# Mutating a minibinder against an archaeal PIN domain protein

The target's only tryptophan sits at the start of a helix, just past a run of arginines and right beside a lysine. It marks one edge of a binding site that mixes greasy patches with plenty of positive charge. The protein is a putative nucleic-acid-binding protein from Archaea with a PIN domain, and the binder is a 67-residue helical minibinder.

Target sequence: MSAFFDVNVFMDVLERRRGWKASLAVVQLVRNGKIEGYVSALTPPIIYFLRARYTDENRAREDARRILREFRIVPLTEEIILNSYEESRIDDFEDCIQFHSALSTAEVLITRNIKDFEAVKDEIAVMTPEEFLTERRERF

Starting binder: MSEELLRKVERLIELLDEEGEDALGQFDEDDLLIVGYADYKSDPEDATPEERKRLREEAIREYRERH

The two are predicted to dock like this:
């Protein structure tokens, strides 16, 4: 089984947002080799940037490397970018890139913000970490 | 529902809150999944301690029924 992870799942863990333990559990499924996990090529630098505001550059880089261990990185191709420019169902451009990267690589998009992807649920399964833990647990 | 499982989940939730990812060495794979689910489901806004305990028991039961 393959799953694409939105950035906010990792930020749940790094910032201990509500639900961070569920987000950590799903991240650990990838780290332990139970599922194939994918992220956008934007995800490592976004995590780095967000963490560097509150730490230093070396720590921010370490945080990104550590939490993303075992994840595969989806290349940011011209095709993904052009599809994202044309995507009118999703308001935020980064979310467009997340969706089109997920669509090419994974069976499910895991995100904290399901509403951001409501308009495209017909094209890919969209789940919160908690939904994934109960809806897909049977396949492992 | 086993009282042993409920106490284990509660202990592991506290351990994660105290130690973060450093606690992971004390979890087997299934423990973390149940703990993550149960902690989320038992933590709605404004839950009393009594309501939180009830919701946790329900979440654990629900999880086990699916697995």
């Amino acid at each position: 089984m393959s799953a694409f992870f939105d950035v906010n799942v990792f930020m749940d863990v790094l910032e201990r947002r509500r639900g961070w333990k569920a987000s950590l559990a799903v991240v650990q499924l990838v780290r332990n080799g139970k599922i194939e996990g994918y992220v956008s090529a934007l995800t490592p630098p976004i995590i780095y940037f967000l963490r560097a505001r509150y730490t230093d550059e070396n720590r921010a880089r370490e945080d990104a490397r550590r939490i993303l261990r075992e994840f595969r990185i989806v290349p940011l191709t011209e095709e993904i970018i052009l599809n994202s420019y044309e995507e009118s169902r999703i308001d935020d451009f980064e979310d467009c890139i997340q969706f089109h990267s997920a669509l090419s690589t994974a069976e499910v998009l895991i995100t904290r913000n399901i509403k951001d992807f409501e308009a495209v649920k017909d094209e890919i399964a969209v789940m919160t970490p908690e939904e994934f833990l109960t809806e897909r647990r049977e396949r492992f | 529902m086993s009282e042993e499982l409920l106490r284990k989940v509660e202990r592991l939730i506290e351990l994660l809150d105290e130690e973060g990812e450093d606690a992971l060495g004390q979890f087997d794979e299934d423990d973390l999944l149940i703990v993550g689910y149960a902690d989320y489901k038992s933590d709605p806004e404004d839950a009393t301690p009594e309501e939180r305990k009830r919701l946790r028991e329900e979440a654990i039961r629900e999880y086990r029924e699916r697995h």

Every structure and binding effect here is a prediction, and none has been measured. Each variant is built on and compared with the baseline, the best design so far. Mutations are always in the binder, and the target's residues are labelled as such.

## Asp17Gly/Glu19Arg

Does this variant lose affinity for the target?

Result: Yes, a large loss is predicted.

Asp17, in helix 1, hydrogen-bonds to target Arg16 through a backbone contact and pairs with target Lys21, while Glu19 grazes that same arginine. The variant has no reliable pose. Trading acids for glycine and arginine probably suits this positive patch poorly.

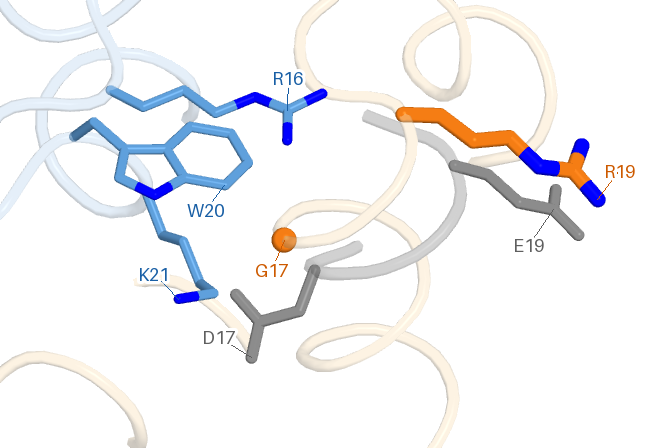
Asp17Gly/Glu19Arg near target Arg16, Trp20 and Lys21, with old side chains gray, new ones orange and target residues blue. These views use one predicted model apiece and draw its polar contacts as dashes; only those that persist from model to model count as bonds in the text.

## Glu21Lys/Gly36Pro

How would you describe the impact on binding?

Result: Strongly negative, most likely.

Glu21, in helix 2, rests on target Leu24 and forms a salt bridge with target Arg31. Lysine reverses that charge, and proline may distort helix 3. Either could explain why the variant cannot be placed with confidence.

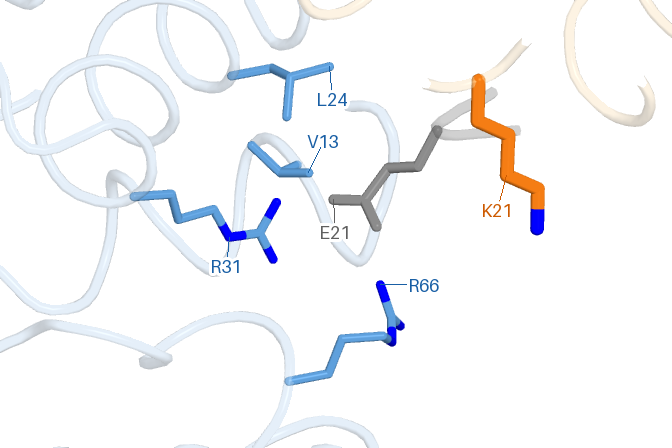
Glu21Lys, overlaid on the baseline pose, near target Leu24, Arg31 and Arg66.

## Glu21Lys/Leu32Glu

How does this pair alter the interaction?

Result: The predicted interaction is greatly diminished.

The same charge reversal now comes with an acid replacing Leu32, which packs against target Ala25 and Gln28 from helix 3. No dependable pose emerges, and burying a charge there is plausibly costly.

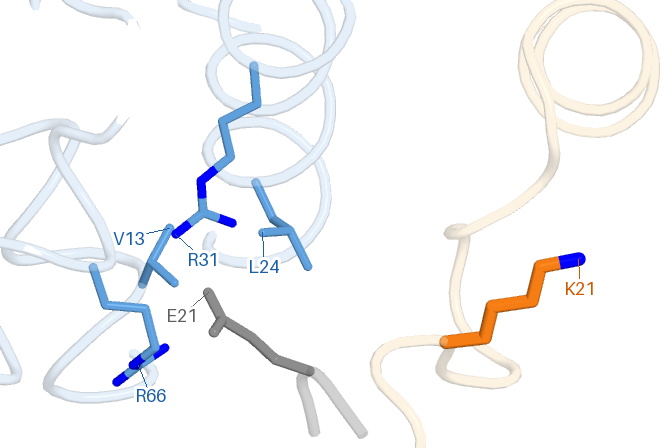
Glu21Lys, superimposed on the baseline pose, beside target Val13, Leu24 and Arg31.

## Leu16Met/Leu33Phe

Compared with the baseline, has binding improved?

Result: No, modelled binding declines sharply.

Met16 keeps leucine's contacts with target Trp20 and Lys21 and adds target Leu24. Phe33 stays on target Leu29 and Leu133, trading target Ala25 for Arg137 and Phe140. Elsewhere, binder Tyr40 and His67 lose backbone hydrogen bonds, so the bulky ring may be nudging the binder out of position.

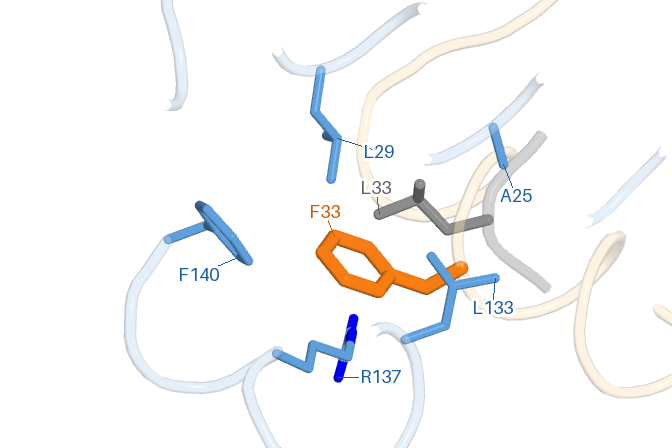
Leu33Phe among target Ala25, Leu29, Leu133, Arg137 and Phe140.

## Ile13Met/Tyr63Glu

Does this variant enhance binding?

Result: No, it is expected to reduce binding severely.

Ile13 only brushes target Lys21, and Tyr63, in helix 4, skims target Leu133 and Thr134. Such light contacts do not explain why a credible pose disappears.

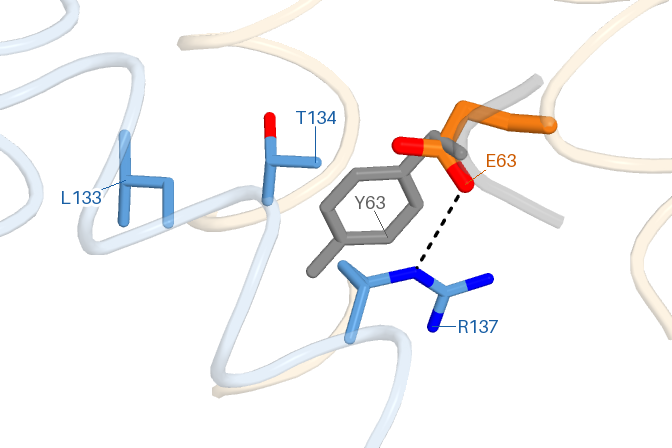
Tyr63Glu near target Leu133, Thr134 and Arg137.

## Glu21Asp/Arg66Gln

Is affinity lost with this pair?

Result: Yes, computed affinity falls steeply.

The shorter Asp21 keeps the salt bridge to target Arg31 but no longer lies against target Leu24. Gln66 only grazes target Thr134, where arginine packs. Charge alone may not be enough at position 21.

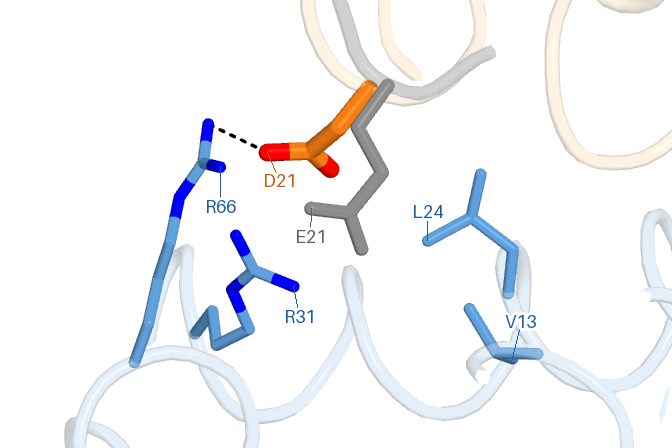
Glu21Asp with target Val13, Leu24, Arg31 and Arg66.

## Leu33Trp/Tyr37Met

What impact do these mutations have on binding?

Result: Very negative, most likely.

Trp33 gives up target Ala25, and Met37 keeps target Glu130 but swaps target Thr134 for Leu133. Binder Tyr40 and Asp43 lose their hydrogen bonds to target Arg18, and new salt bridges to it apparently fail to compensate. Again, a large ring at position 33 accompanies disruption further away.

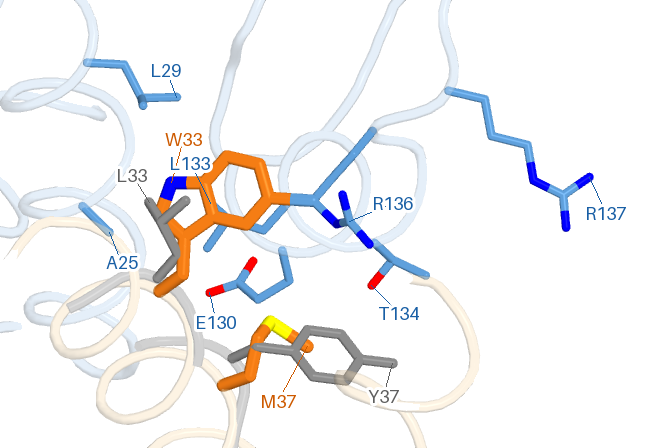
Leu33Trp/Tyr37Met facing target Ala25, Leu29, Glu130, Leu133 and Thr134.

## Leu32Asn/His67Leu

What happens to the interaction here?

Result: It is predicted to be much diminished.

Asparagine makes a greasy contact polar. Leucine cannot supply the side-chain hydrogen bond that the terminal His67 offers the backbone of target Leu133. With no trustworthy pose, their effects cannot be separated.

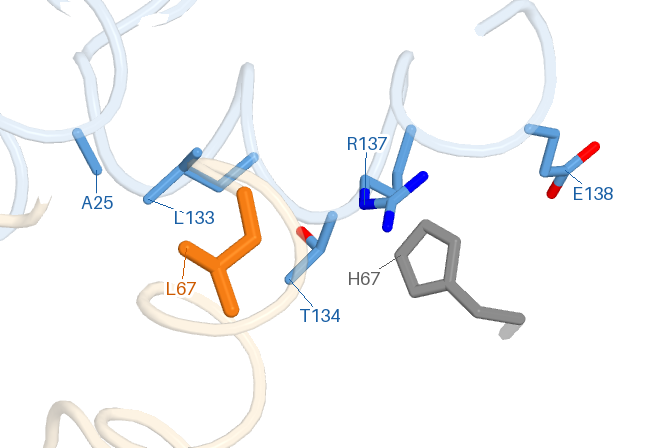
His67Leu, overlaid on the baseline pose, near target Leu133, Thr134 and Arg137.

## Leu16His/Asp17Phe

Does this version bind better than the baseline?

Result: No, predicted binding is far weaker.

Leu16 packs against target Trp20 and Lys21, and Asp17 balances the lysine's charge. The variant has no settled pose, perhaps because it puts polarity where grease fits and grease where charge fits.

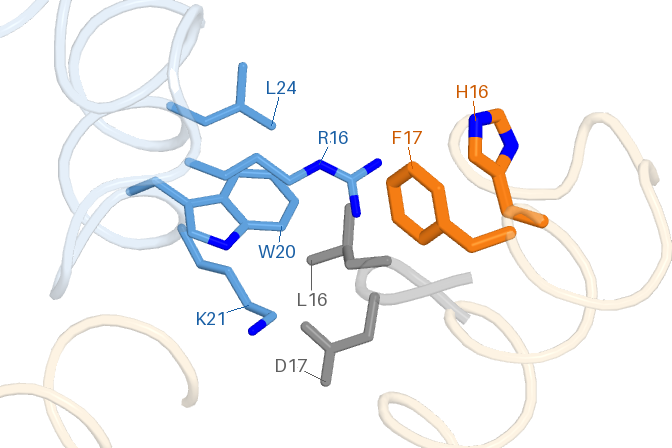
Leu16His/Asp17Phe, superimposed on the baseline pose, near target Arg16, Trp20 and Lys21.

## Asp39Gln/Tyr63Leu

Do these mutations enhance binding?

Result: No, they greatly reduce modelled binding.

Asp39, in helix 3, also forms a salt bridge with target Lys21, which neutral glutamine cannot do. Leu63 replaces a ring at the interface's edge. The pose becomes uncertain, with the missing charge a reasonable suspect.

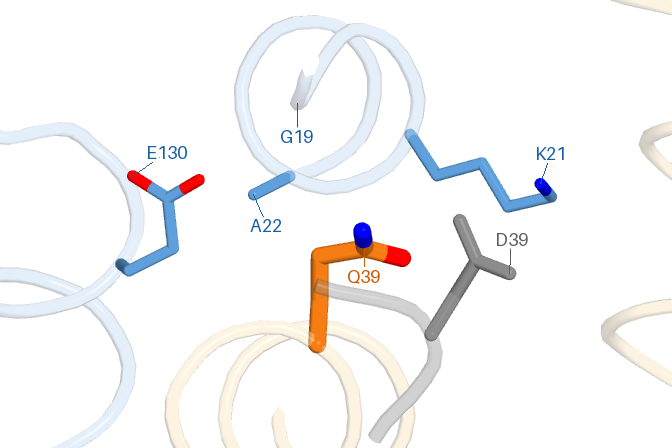
Asp39Gln near target Gly19, Lys21 and Ala22.

## Asp30Asn/Arg66Gln

Does this variant lose affinity?

Result: Yes, it is predicted to lose affinity.

Asp30 pairs with target Arg137, whereas Asn30 makes no lasting contact. Gln66 hydrogen-bonds to that arginine instead, but this seems a poor exchange for a salt bridge.

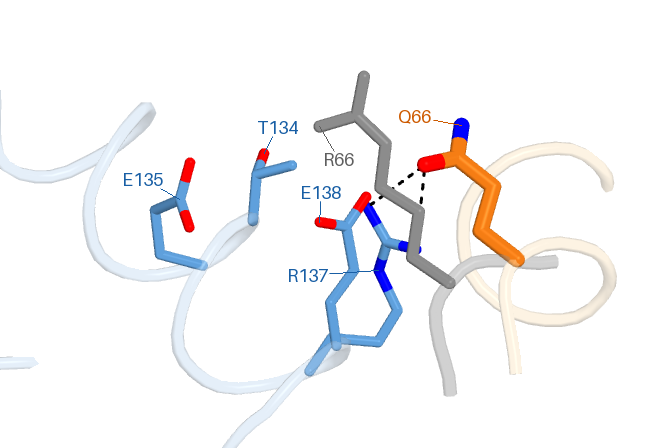
Arg66Gln beside target Thr134, Glu135 and Arg137.

## Leu16Met/Leu33Thr

How is binding affected?

Result: Negatively, most likely.

Met16 preserves the contacts with target Trp20 and Lys21. The small, polar Thr33 keeps target Leu133 but loses target Ala25 and Leu29, suggesting an underfilled patch. Met16 appears in both variants that carry it alongside a change at 33, so its own effect is unknown.

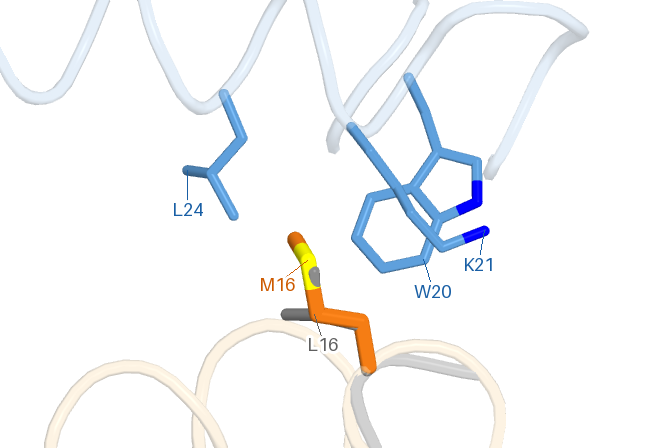
Leu16Met against target Trp20, Lys21 and Leu24.

## Glu29Ile/Tyr37Lys

How does this pair change the interaction?

Result: The computed interaction is drastically diminished.

Isoleucine cannot make Glu29's salt bridge to target Lys34. Lysine removes the ring lying on target Glu130 and Thr134 and brings positive charge to an already basic site. No convincing pose remains.

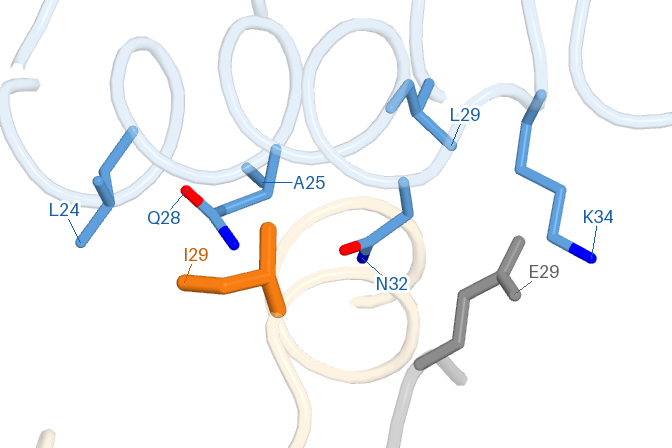
Glu29Ile, overlaid on the baseline pose, near target Leu29, Asn32 and Lys34.

## Asp17Glu/Asp39Phe

Has binding improved over the baseline?

Result: No, it is expected to decline markedly.

Both aspartates pair with target Lys21. Glu17 retains the charge with a longer reach, while Phe39 discards it. The binder cannot be docked reliably, and Phe39 looks like the harsher change.

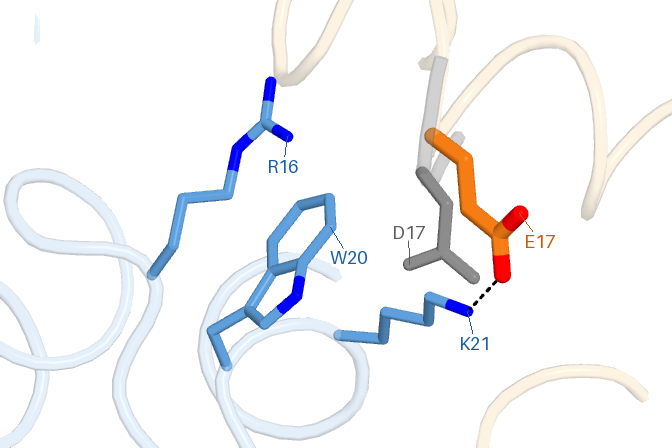
Asp17Glu near target Arg16, Trp20 and Lys21.

## Ile13Met/Glu21Asp

Does this combination enhance binding?

Result: No, predicted binding drops heavily.

Met13 brushes target Lys21 much as isoleucine does. Asp21 again holds target Arg31 but loses target Leu24, and binder Leu16 slips off target Trp20. New salt bridges elsewhere apparently cannot offset the lost packing.

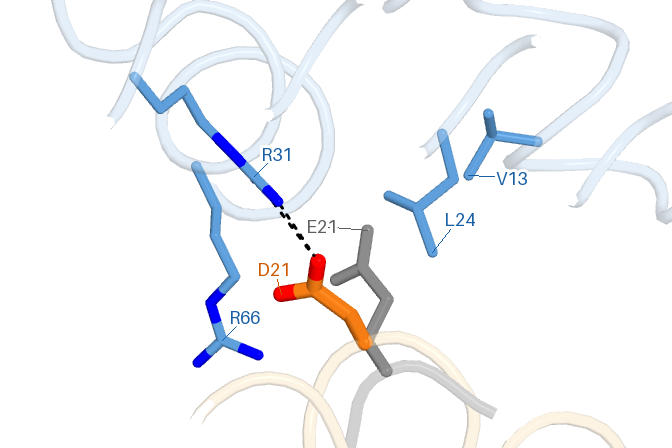
Glu21Asp beside target Leu24, Arg31 and Arg66.

## Glu14Arg/Glu29Asp

Does this variant lose affinity for the target?

Result: No, it gains predicted affinity.

Position 14, in helix 1, has no steady target contact with either side chain. Asp29 exchanges glutamate's contacts with target Lys34 for a hydrogen bond to target Asn32. The shorter acid may fit more neatly, although Arg14 could help indirectly. Both mutations enter the baseline.

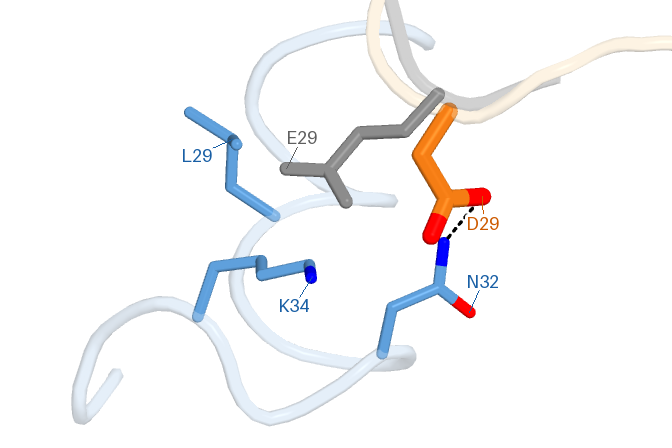
Glu29Asp with target Leu29, Asn32 and Lys34.

## Leu32Ala/Asp39His

How would you describe this pair's impact on binding?

Result: Strongly negative, most likely.

Alanine strips away most of the side chain resting on target Ala25 and Gln28, and histidine removes an acidic partner of target Lys21. As with every other variant at either position, no reliable pose results.

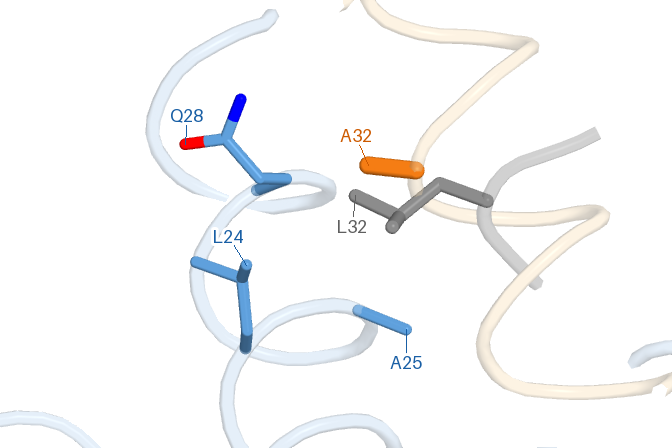
Leu32Ala near target Leu24, Ala25 and Gln28.

## Asp28Ser/Leu33Met

How do these mutations alter the interaction?

Result: The modelled interaction is enhanced.

Loop position 28 makes no lasting target contact before or after. Met33 keeps target Leu29 and Leu133, leaves target Ala25 and reaches target Phe140. Binder Asp29 and Leu32 gain packing on target Leu29 and Leu24, respectively.

Phe33 also reaches target Phe140, so that contact alone is not enough. Methionine's flexibility may let it get there without disturbing its neighbors, though Ser28 could share the credit. Both are carried forward.

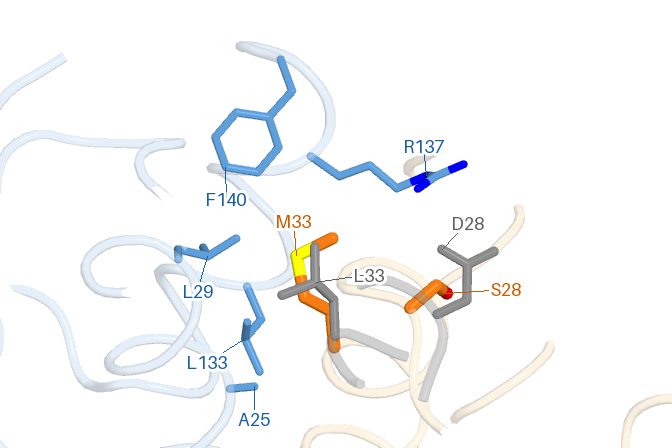
Asp28Ser/Leu33Met with target Leu29, Leu133 and Phe140.

## Ile34Leu/His67Asn

Is binding improved relative to the baseline?

Result: No, predicted binding is on a par.

Neither side chain at 34 steadily touches the target. Asn67 loses histidine's hydrogen bond to the backbone of target Leu133, but binder Arg66 gains one to target Thr134 and Met33 picks up target Arg136. These may cancel out, and the baseline stays unchanged.

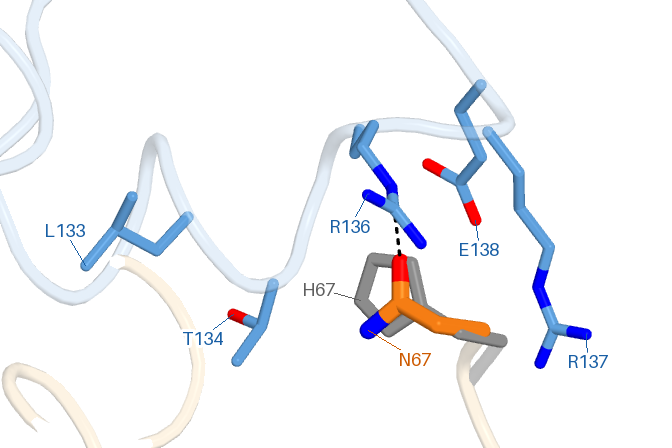
His67Asn near target Leu133, Thr134 and Arg137.

## What this target wants from a binder

The best design is Glu14Arg/Asp28Ser/Glu29Asp/Leu33Met. Its predicted binding is far better than the starting design's, and its modelled interface is confident.

Final binder: MSEELLRKVERLIRLLDEEGEDALGQFSDDDLMIVGYADYKSDPEDATPEERKRLREEAIREYRERH

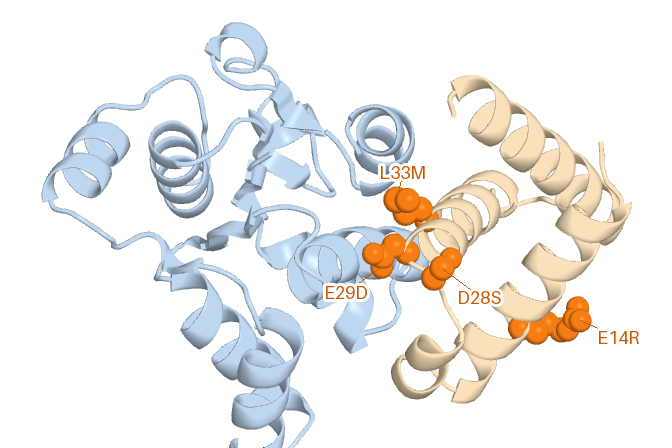
The final complex, with the target pale blue, the binder pale orange and side chains that differ from the start shown as orange spheres.

The predictions favor acids facing the target's positive charges: binder Asp17 and Asp39 at target Lys21, Asp30 at target Arg137, and Glu21 at target Arg31 and Arg66, with enough length to pack on target Leu24. Binder Asp29 bonds to target Asn32 and, in the final model, also pairs with target Lys34.

Between these charges, the predictions favor medium-sized hydrophobic side chains: Leu16 on target Trp20, Leu32 on target Leu24, Ala25 and Gln28, and a flexible Met33 among target Leu29, Leu133 and Phe140. Binder Tyr37 and Tyr40 cover target Glu130, and Tyr40 and Asp43 hydrogen-bond to target Arg18. The binder's last residue seems more forgiving.

The changes to avoid, judging by the models, are removing or reversing the interface acids, shortening Glu21, making position 32 small or polar, and putting a bulky ring or threonine at 33. Since the mutations all come in pairs, these preferences for individual positions remain inferences.